# Tuning an antibody against a bacterial metal-binding domain

The target is the HMA domain of the zinc/cadmium/lead-transporting P-type ATPase from Escherichia coli.

Target sequence: TRYSWKVSGMDCAACARKVENAVRQLAGVNQVQVLFATEKLVVDADNDIRAQVESALQKAGYSLR

Starting antibody Fv, with heavy (HC) and light (LC) chains each numbered sequentially: VH: EVQLVQSGAEVKKPGASVKVSCKASGYTIDDHTHHWVRQAPGQGLEWIGGISAEYGDAYYRRKFQGRVTMTADTSTSTVYMELSSLRSEDTAVYYCAREDYDSDTFYSYLGYWGQGTLVTVSS VL: DVQVTQSPSSLSASVGDRVTITCRSSQSIEDYNGSNYLSWYLHKPGKAPQLLIYDASKRASGVPDRFSGSGSGTDFTLTISSLQPEDFATYYCLQDMYPELTFGQGTKVEIK

Structure prediction before any mutation:
Amino acid sequence: TRYSWKVSGMDCAACARKVENAVRQLAGVNQVQVLFATEKLVVDADNDIRAQVESALQKAGYSLR
Amino acid sequence: EVQLVQSGAEVKKPGASVKVSCKASGYTIDDHTHHWVRQAPGQGLEWIGGISAEYGDAYYRRKFQGRVTMTADTSTSTVYMELSSLRSEDTAVYYCAREDYDSDTFYSYLGYWGQGTLVTVSS
Amino acid sequence: DVQVTQSPSSLSASVGDRVTITCRSSQSIEDYNGSNYLSWYLHKPGKAPQLLIYDASKRASGVPDRFSGSGSGTDFTLTISSLQPEDFATYYCLQDMYPELTFGQGTKVEIK
Repeated sequence: TRYSWKVSGMDCAACARKVENAVRQLAGVNQVQVLFATEKLVVDADNDIRAQVESALQKAGYSLR
Repeated sequence: EVQLVQSGAEVKKPGASVKVSCKASGYTIDDHTHHWVRQAPGQGLEWIGGISAEYGDAYYRRKFQGRVTMTADTSTSTVYMELSSLRSEDTAVYYCAREDYDSDTFYSYLGYWGQGTLVTVSS
Repeated sequence: DVQVTQSPSSLSASVGDRVTITCRSSQSIEDYNGSNYLSWYLHKPGKAPQLLIYDASKRASGVPDRFSGSGSGTDFTLTISSLQPEDFATYYCLQDMYPELTFGQGTKVEIK
């Protein structure tokens, strides 16, 4: 299942790497794609991981929209 | 234990290509971005590019765009850098490095490095 | 394009001296969360580069306490509080906020 978010403040390549690092560690994540030019995060996962993604991004210092 | 072991030194003529290998052990290369960095004699470190084996995405410094190709073979746990149209100024030690990150802040850095591969380009 | 410039290009010092190396970025490499995308590497002839400091001030695992980093935005400093014989090396800062990673030109530290 594919999920997407708009991530506030993700405006650099290193920022995108932090987001990717935080999400990739989550169980059940198959693919992570970060499009920092449009501030989008796309996640393909085996199950509904939206709550886990939100928590991981908050830990990394980012807000979802 | 994490190790990156690179292929041996190479001597090439101008106009040729070189393909340097970096064999990883102790981890799954899909989980990390790998970078290539070189140092020419008397010069500083120069970043060439990076590759994510999982996605097959590579990003190159503009200076090398069109002459460099980075690939990964997950079945052999090996990443590669191929540099074409070699010139004498491409003589350098080439390093592969594994990107790692801080588990608390997720800050990325180049934590593990190969031993280096000397490529000499001379007539 | 982000340029990083180190100062000095080289220096000579005695064992026990305090050594300070600076790195200046042509534009800010601090994100809105306060992370500074500046790291320091040590490089000795015949060896691979070695990470010392990341996020401007955090020591990598196994790096001695005499190495410290500071700074934010555009101006960064690596300090060696008491130079040891094994600290003979060239030191590089690296910015990685933007897609093309950029090393400084290096600072060669020679032991008298």

Nothing here is measured in a lab: the structures and the effects of mutations are all computed predictions.

## 1. What do HC Thr105Asp, Phe106Ile and Ser108Lys do with LC Asn33Tyr?

They are expected to hurt. In the parent sequence, meaning the best design so far, HC Phe106 rests against target Lys18, Asn21, Ala22, Gln25, Lys59 and Ala60, while HC Ser108 hydrogen-bonds to target Asn21. Disturbing that patch may be costly, but the candidate cannot be placed reliably, so its contacts are unknown.

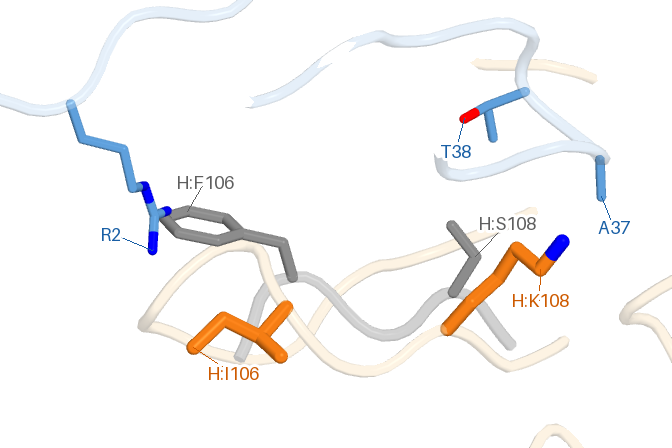
HC Phe106Ile and Ser108Lys with target Arg2, Ala37 and Thr38, the parent overlaid on the new pose (old side chains gray, new orange, target blue). Only one of the repeated predictions is pictured each time, with dashes for its possible hydrogen bonds; the text counts only contacts that most of the models share.

## 2. How does HC Tyr101Ser fare?

Predicted affinity is lower. HC Tyr101 lies against target Asn21, and serine may be too small to replace that packing, though no dependable structure shows this.

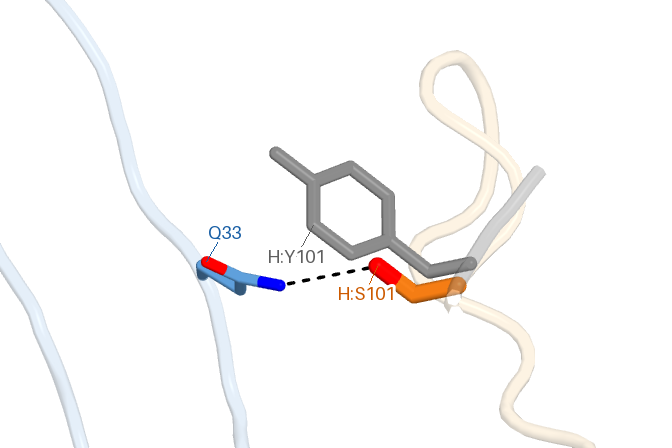
HC Tyr101Ser with target Gln33, the parent overlaid on the new pose.

## 3. What about HC Tyr101Thr, Asp104Lys and Phe106Asn with LC Asn33Thr?

This is a predicted loss. Two aromatic rings that contact target Asn21 give way to smaller polar groups, plausibly removing useful surface. The resulting binding mode is uncertain.

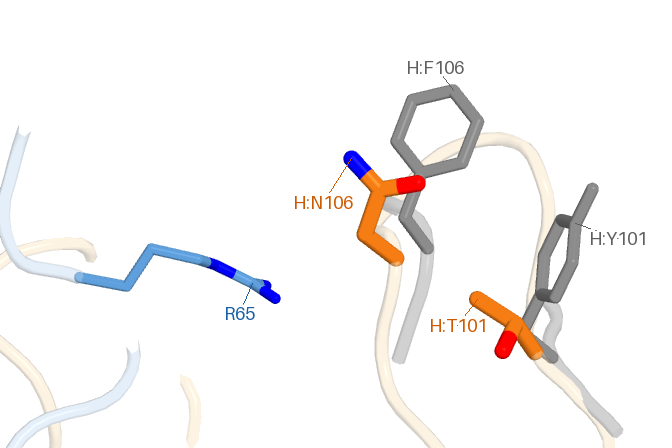
HC Phe106Asn and Tyr101Thr with target Arg65, the parent superimposed.

## 4. What comes of HC Thr105Ser and Phe106Tyr with LC Met97Lys?

The trio is predicted to diminish binding. LC Met97 originally touches target Cys12 and shares a backbone hydrogen bond with target Ala14. Without a trustworthy new pose, contacts cannot explain the result.

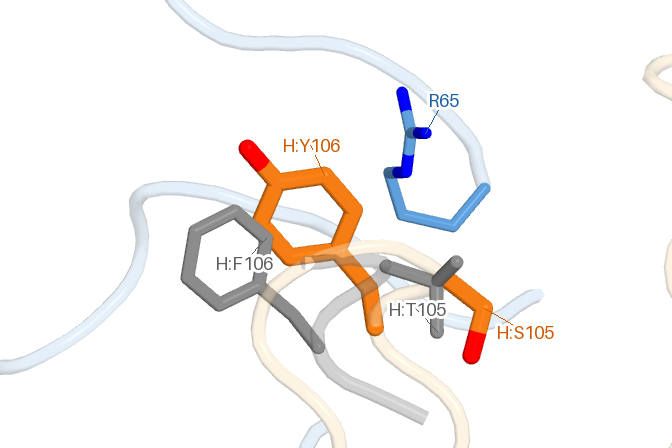
HC Phe106Tyr and Thr105Ser with target Arg65, the parent superimposed.

## 5. How do HC Thr33Asp, Tyr55Val and Tyr107Gln combine with LC Met97Ile?

Predicted affinity falls. In the parent sequence, HC Thr33 hydrogen-bonds to target Arg17, and HC Tyr55 to target Arg24 and the Val32 backbone. Valine lacks tyrosine's hydroxyl, but the new arrangement is unresolved and no single mutation can be blamed.

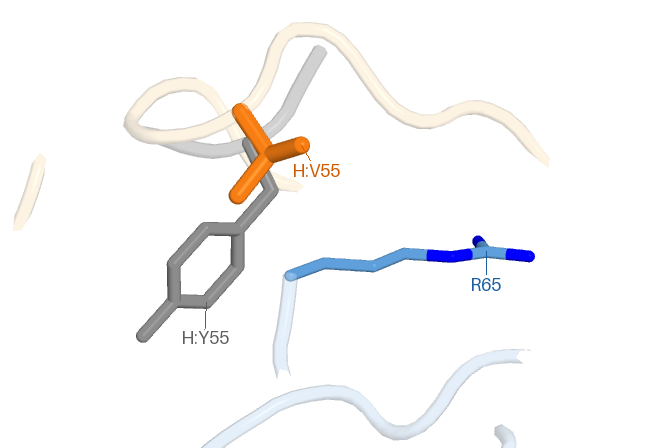
HC Tyr55Val with target Arg65, the parent superimposed.

## 6. What does HC Glu99Gln do?

It is expected to hurt. HC Glu99 forms a salt bridge with target Arg17. Glutamine is similar in size but neutral, which suggests that the charge matters, although the candidate's pose is unreliable.

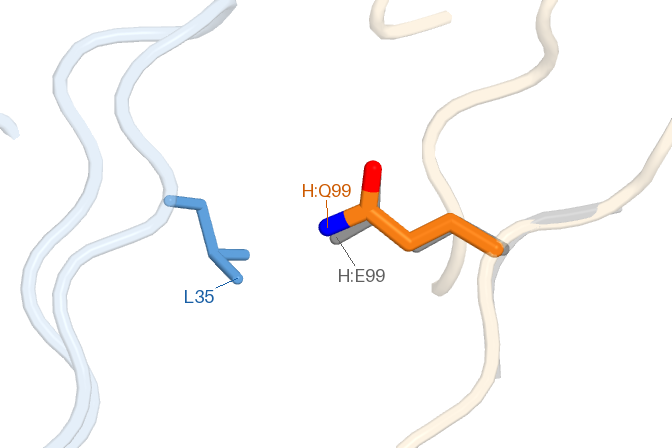
HC Glu99Gln with target Leu35, the parent superimposed.

## 7. What is the effect of LC Tyr37Phe?

The result is a predicted loss. LC Tyr37 sits against target Ala14 and Lys18. Only its hydroxyl is removed, hinting at a polar role, but there is no firm new structure to confirm it.

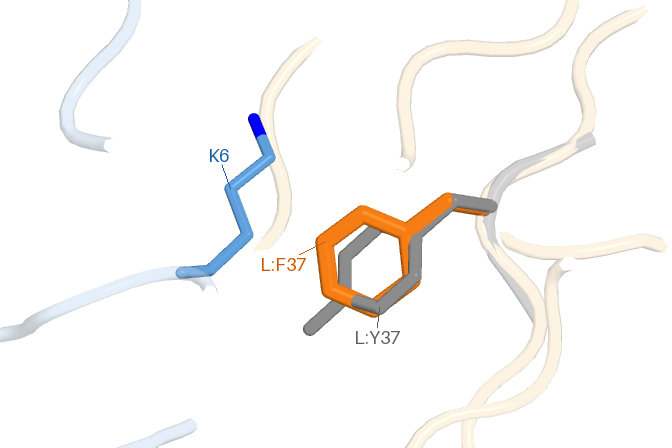
LC Tyr37Phe with target Lys6, the parent superimposed.

## 8. How do HC Tyr101Asp, Ser103Thr and Thr105Asp fare?

They are predicted to diminish binding. HC Ser103 and Thr105 only graze target Lys59 and Lys18, respectively. The new contacts are unknown, but losing the HC Tyr101 ring is a likely factor, as in candidate 2.

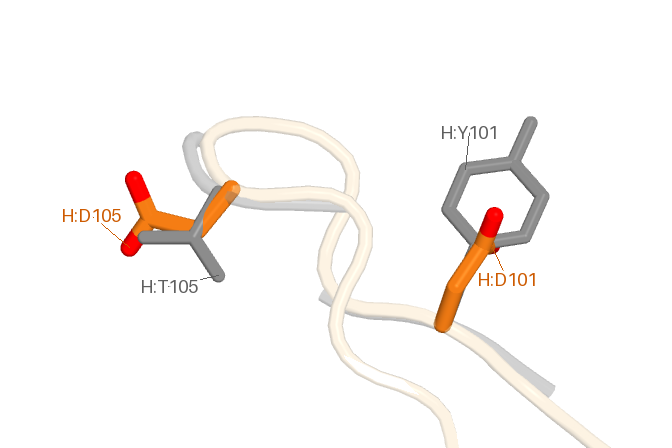
HC Thr105Asp and Tyr101Asp, the parent superimposed, with no target residue near enough to draw.

## 9. What happens with HC Thr33His and Tyr55Val plus LC Met97Lys?

They bring a large predicted gain, and this candidate becomes the parent sequence. HC His33 keeps threonine's hydrogen bond to target Arg17, packs against it, and adds a bond to target Glu20. HC Val55 trades tyrosine's contacts for packing on target Gln33, while neighboring HC Glu54 gains contact with target Gln31 but nears the like-charged Glu20. LC Lys97 keeps methionine's contacts and adds a backbone bond to target Ala13.

Histidine, with two ring nitrogens available for bonding, is a tempting explanation, but it is never tested alone. The other two mutations also appear in candidates 4 and 5, so context seems to matter.

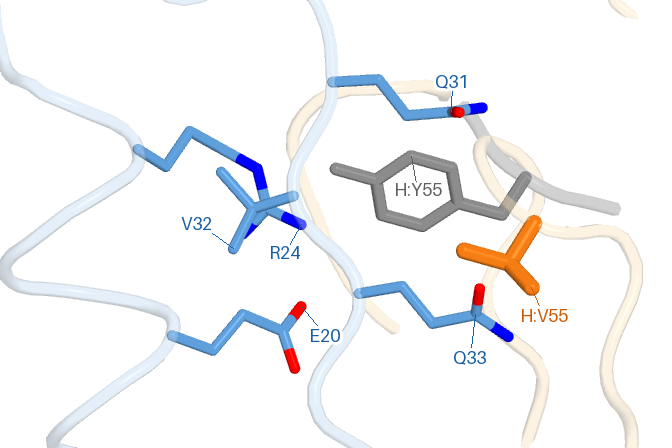
HC Tyr55Val with target Glu20, Arg24, Gln31, Val32 and Gln33.

## 10. Where do HC Glu54Gln, Thr105Asn and Phe106Tyr lead?

Predicted affinity is far lower. HC Glu54 forms a salt bridge with target Arg24, which neutral glutamine cannot do. That is a plausible cause, though three mutations and an uncertain pose leave it unproven.

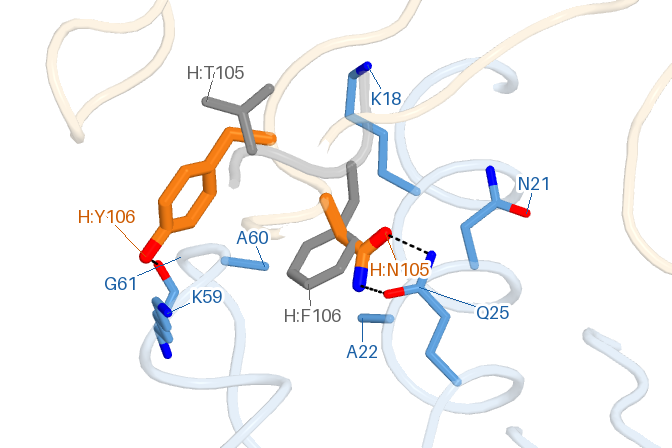
HC Phe106Tyr and Thr105Asn with target Lys18, Asn21, Ala22 and Ala60.

## 11. What does HC Asp104Trp do with LC Asn33Asp, Tyr37Trp and Pro99Tyr?

The set is expected to hurt badly. LC Asp33 gains a salt bridge to target Lys18, and LC Tyr99 a hydrogen bond to target Arg17, while HC Trp104 finds no lasting partner. However, target Lys18 loses its hydrogen bonds from LC Tyr37 and Ser35. Bulky tryptophan may disrupt this polar cluster, and like phenylalanine in candidate 7, it lacks the hydroxyl.

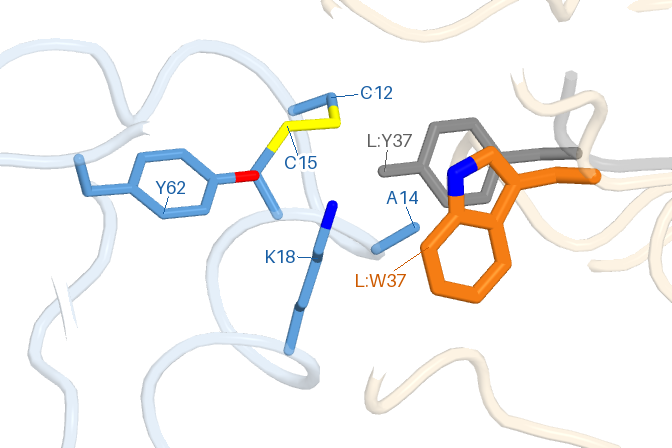
LC Tyr37Trp with target Cys12, Ala14, Cys15 and Lys18.

## 12. How does HC Asp57Val fare?

Predicted binding is essentially unchanged, so the parent sequence stays. The aspartate has no stable target contact and valine merely brushes target Gln33, consistent with a peripheral position.

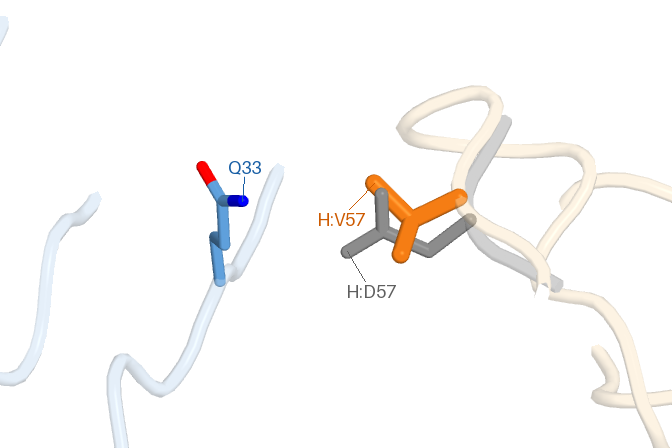
HC Asp57Val with target Gln33.

## 13. What does HC Phe106Tyr do alone?

It is expected to help slightly and is carried forward. Tyrosine retains the packing on target Lys18, Asn21, Ala22 and Ala60. Target Gln25 passes to HC Tyr101, which hydrogen-bonds to it, and HC His33 adds packing on target Glu20. These small adjustments may explain the edge. The losses in candidates 4 and 10 therefore probably reflect the accompanying mutations or context.

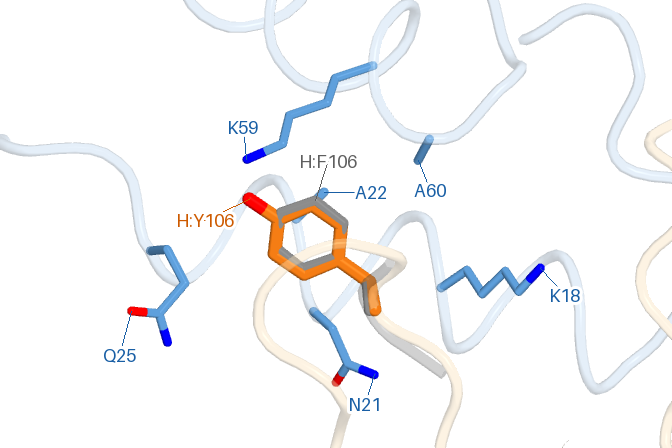
HC Phe106Tyr with target Lys18, Asn21, Ala22, Gln25 and Ala60.

## 14. What about HC Tyr106Met?

Predicted affinity is lower. Methionine covers much the same patch, reaching target Gln25 but not Ala60. Hydrogen bonds from HC Tyr59 to target Arg17 and HC Tyr101 to target Gln25 also disappear. A flexible chain may brace this region less well than a ring.

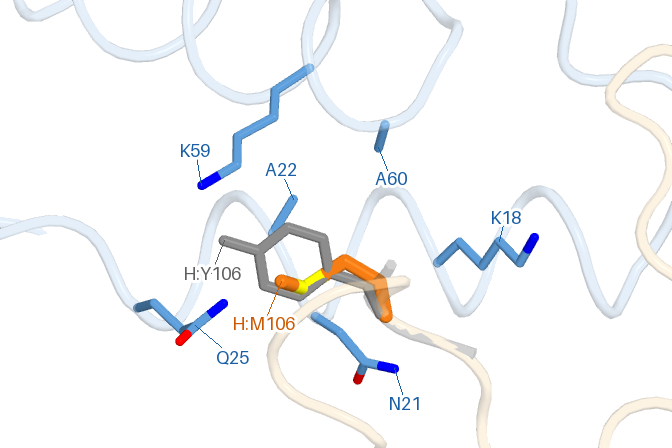
HC Tyr106Met with target Lys18, Asn21, Gln25 and Ala60.

## 15. How does HC Ser52Asp combine with LC Tyr32Lys, Ser35Asp and Leu101Tyr?

Together they are predicted to boost binding, and all four enter the parent sequence. HC Asp52 forms a salt bridge with target Arg24 where serine had no steady contact, and LC Asp35 turns a hydrogen bond with target Lys18 into a salt bridge. LC Lys32 exchanges contacts with target Gly9 and Gly61 for packing on Asp11, while LC Tyr101 just reaches target Arg17.

Better charge matching is a reasonable explanation, though no mutation is isolated. There are trade-offs: HC Asp52 replaces HC Glu54 as the acid close to target Glu20, and HC Tyr101 lets go of target Gln25.

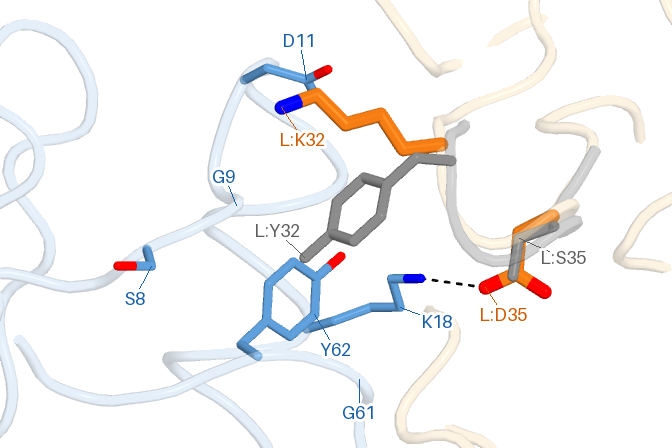
LC Tyr32Lys and Ser35Asp with target Gly9, Asp11, Lys18 and Gly61.

## 16. What comes of HC Ser103Asp with LC Asn33Val and Pro99Ile?

Predicted affinity holds about level, and the mutations are not kept. LC Val33 replaces a hydrogen bond to target Gly61 with packing, LC Ile99 touches target Ala13 as proline does, and HC Asp103 still only skims target Lys59. HC Tyr106 loses its contact with target Ala60, so that contact alone seems dispensable.

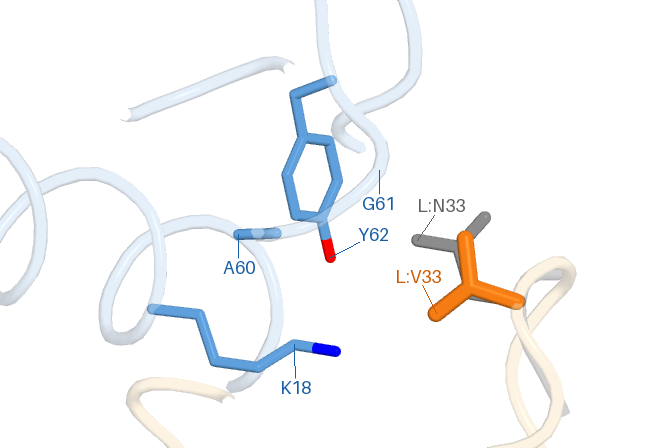
LC Asn33Val with target Lys18, Ala60, Gly61 and Tyr62.

## 17. What does HC Tyr106Trp do with LC Asn33Tyr, Asp35Gln and Pro99Leu?

This combination is a predicted loss. HC Trp106 contacts target Gln25 instead of Ala60, while LC Tyr33 and Leu99 keep their predecessors' partners. LC Gln35 reduces the salt bridge with target Lys18 to a hydrogen bond, and HC Asp52 loses its bridge to target Arg24. Giving up both charge pairs may account for the drop.

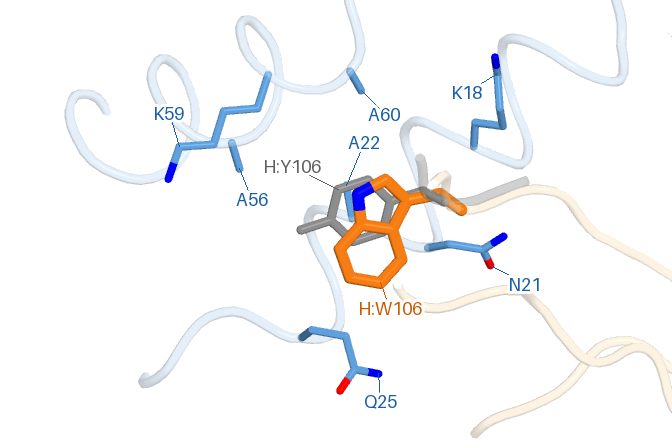
HC Tyr106Trp with target Lys18, Asn21, Ala22 and Gln25.

## 18. How do HC Tyr106Phe and Ser108Asp fare with LC Lys97Met?

They are expected to hurt. HC Asp108 keeps the bond to target Asn21 and adds a salt bridge to target Arg17, and both reverted residues retain their packing. Meanwhile, HC Glu99 stops packing on target Arg17, and LC Pro99 leaves target Ala13. The two acids may compete for one arginine, but these mixed changes do not clearly explain the result.

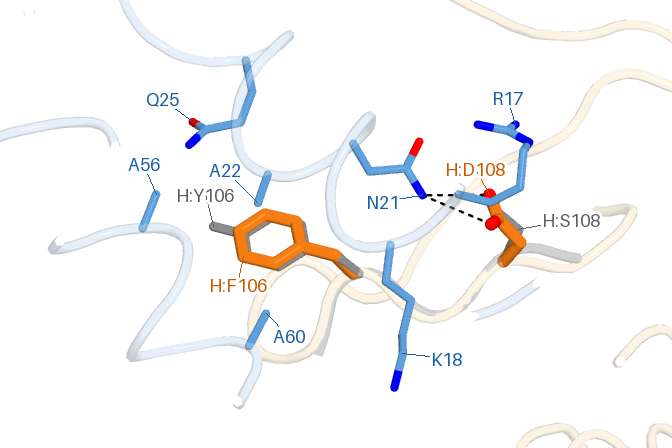
HC Tyr106Phe and Ser108Asp with target Arg17, Lys18, Asn21 and Gln25.

## What does this target want from a binder?

Candidate 15 is the best overall, with far higher predicted affinity than the start and a moderately confident modelled interface. It carries HC Thr33His, Ser52Asp, Tyr55Val and Phe106Tyr, plus LC Tyr32Lys, Ser35Asp, Met97Lys and Leu101Tyr.

Final sequence: VH: EVQLVQSGAEVKKPGASVKVSCKASGYTIDDHHHHWVRQAPGQGLEWIGGIDAEVGDAYYRRKFQGRVTMTADTSTSTVYMELSSLRSEDTAVYYCAREDYDSDTYYSYLGYWGQGTLVTVSS VL: DVQVTQSPSSLSASVGDRVTITCRSSQSIEDKNGDNYLSWYLHKPGKAPQLLIYDASKRASGVPDRFSGSGSGTDFTLTISSLQPEDFATYYCLQDKYPEYTFGQGTKVEIK

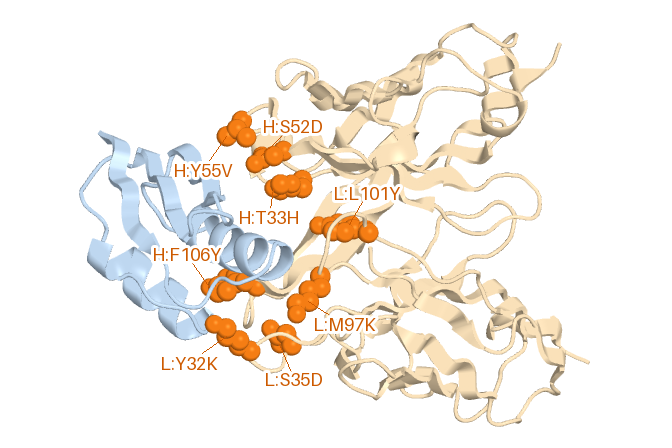
The final complex, with the target pale blue, the binder pale orange and mutated side chains as orange spheres.

The predictions favor acidic partners for the positive charges along the target's helix: HC Glu99 for target Arg17, HC Asp52 and Glu54 for target Arg24, and LC Asp31 and Asp35 for target Lys18. Polar rings complete this network, with HC His33 bonding to target Arg17 and Glu20, and LC Tyr37 to target Lys18.

Around target Asn21, they favor aromatic packing from HC Tyr101 and Tyr106, with a hydrogen bond from the small HC Ser108. At HC 106, tyrosine is slightly preferred to phenylalanine and plainly to methionine. LC Lys97 and Pro99 cover target Cys12 and Ala13.

The predictions argue against neutralizing the paired acids, shrinking HC Tyr101 or removing the hydroxyl of LC Tyr37. Extra salt bridges are no guarantee either, since candidates that add them while disturbing existing contacts are predicted to bind less well.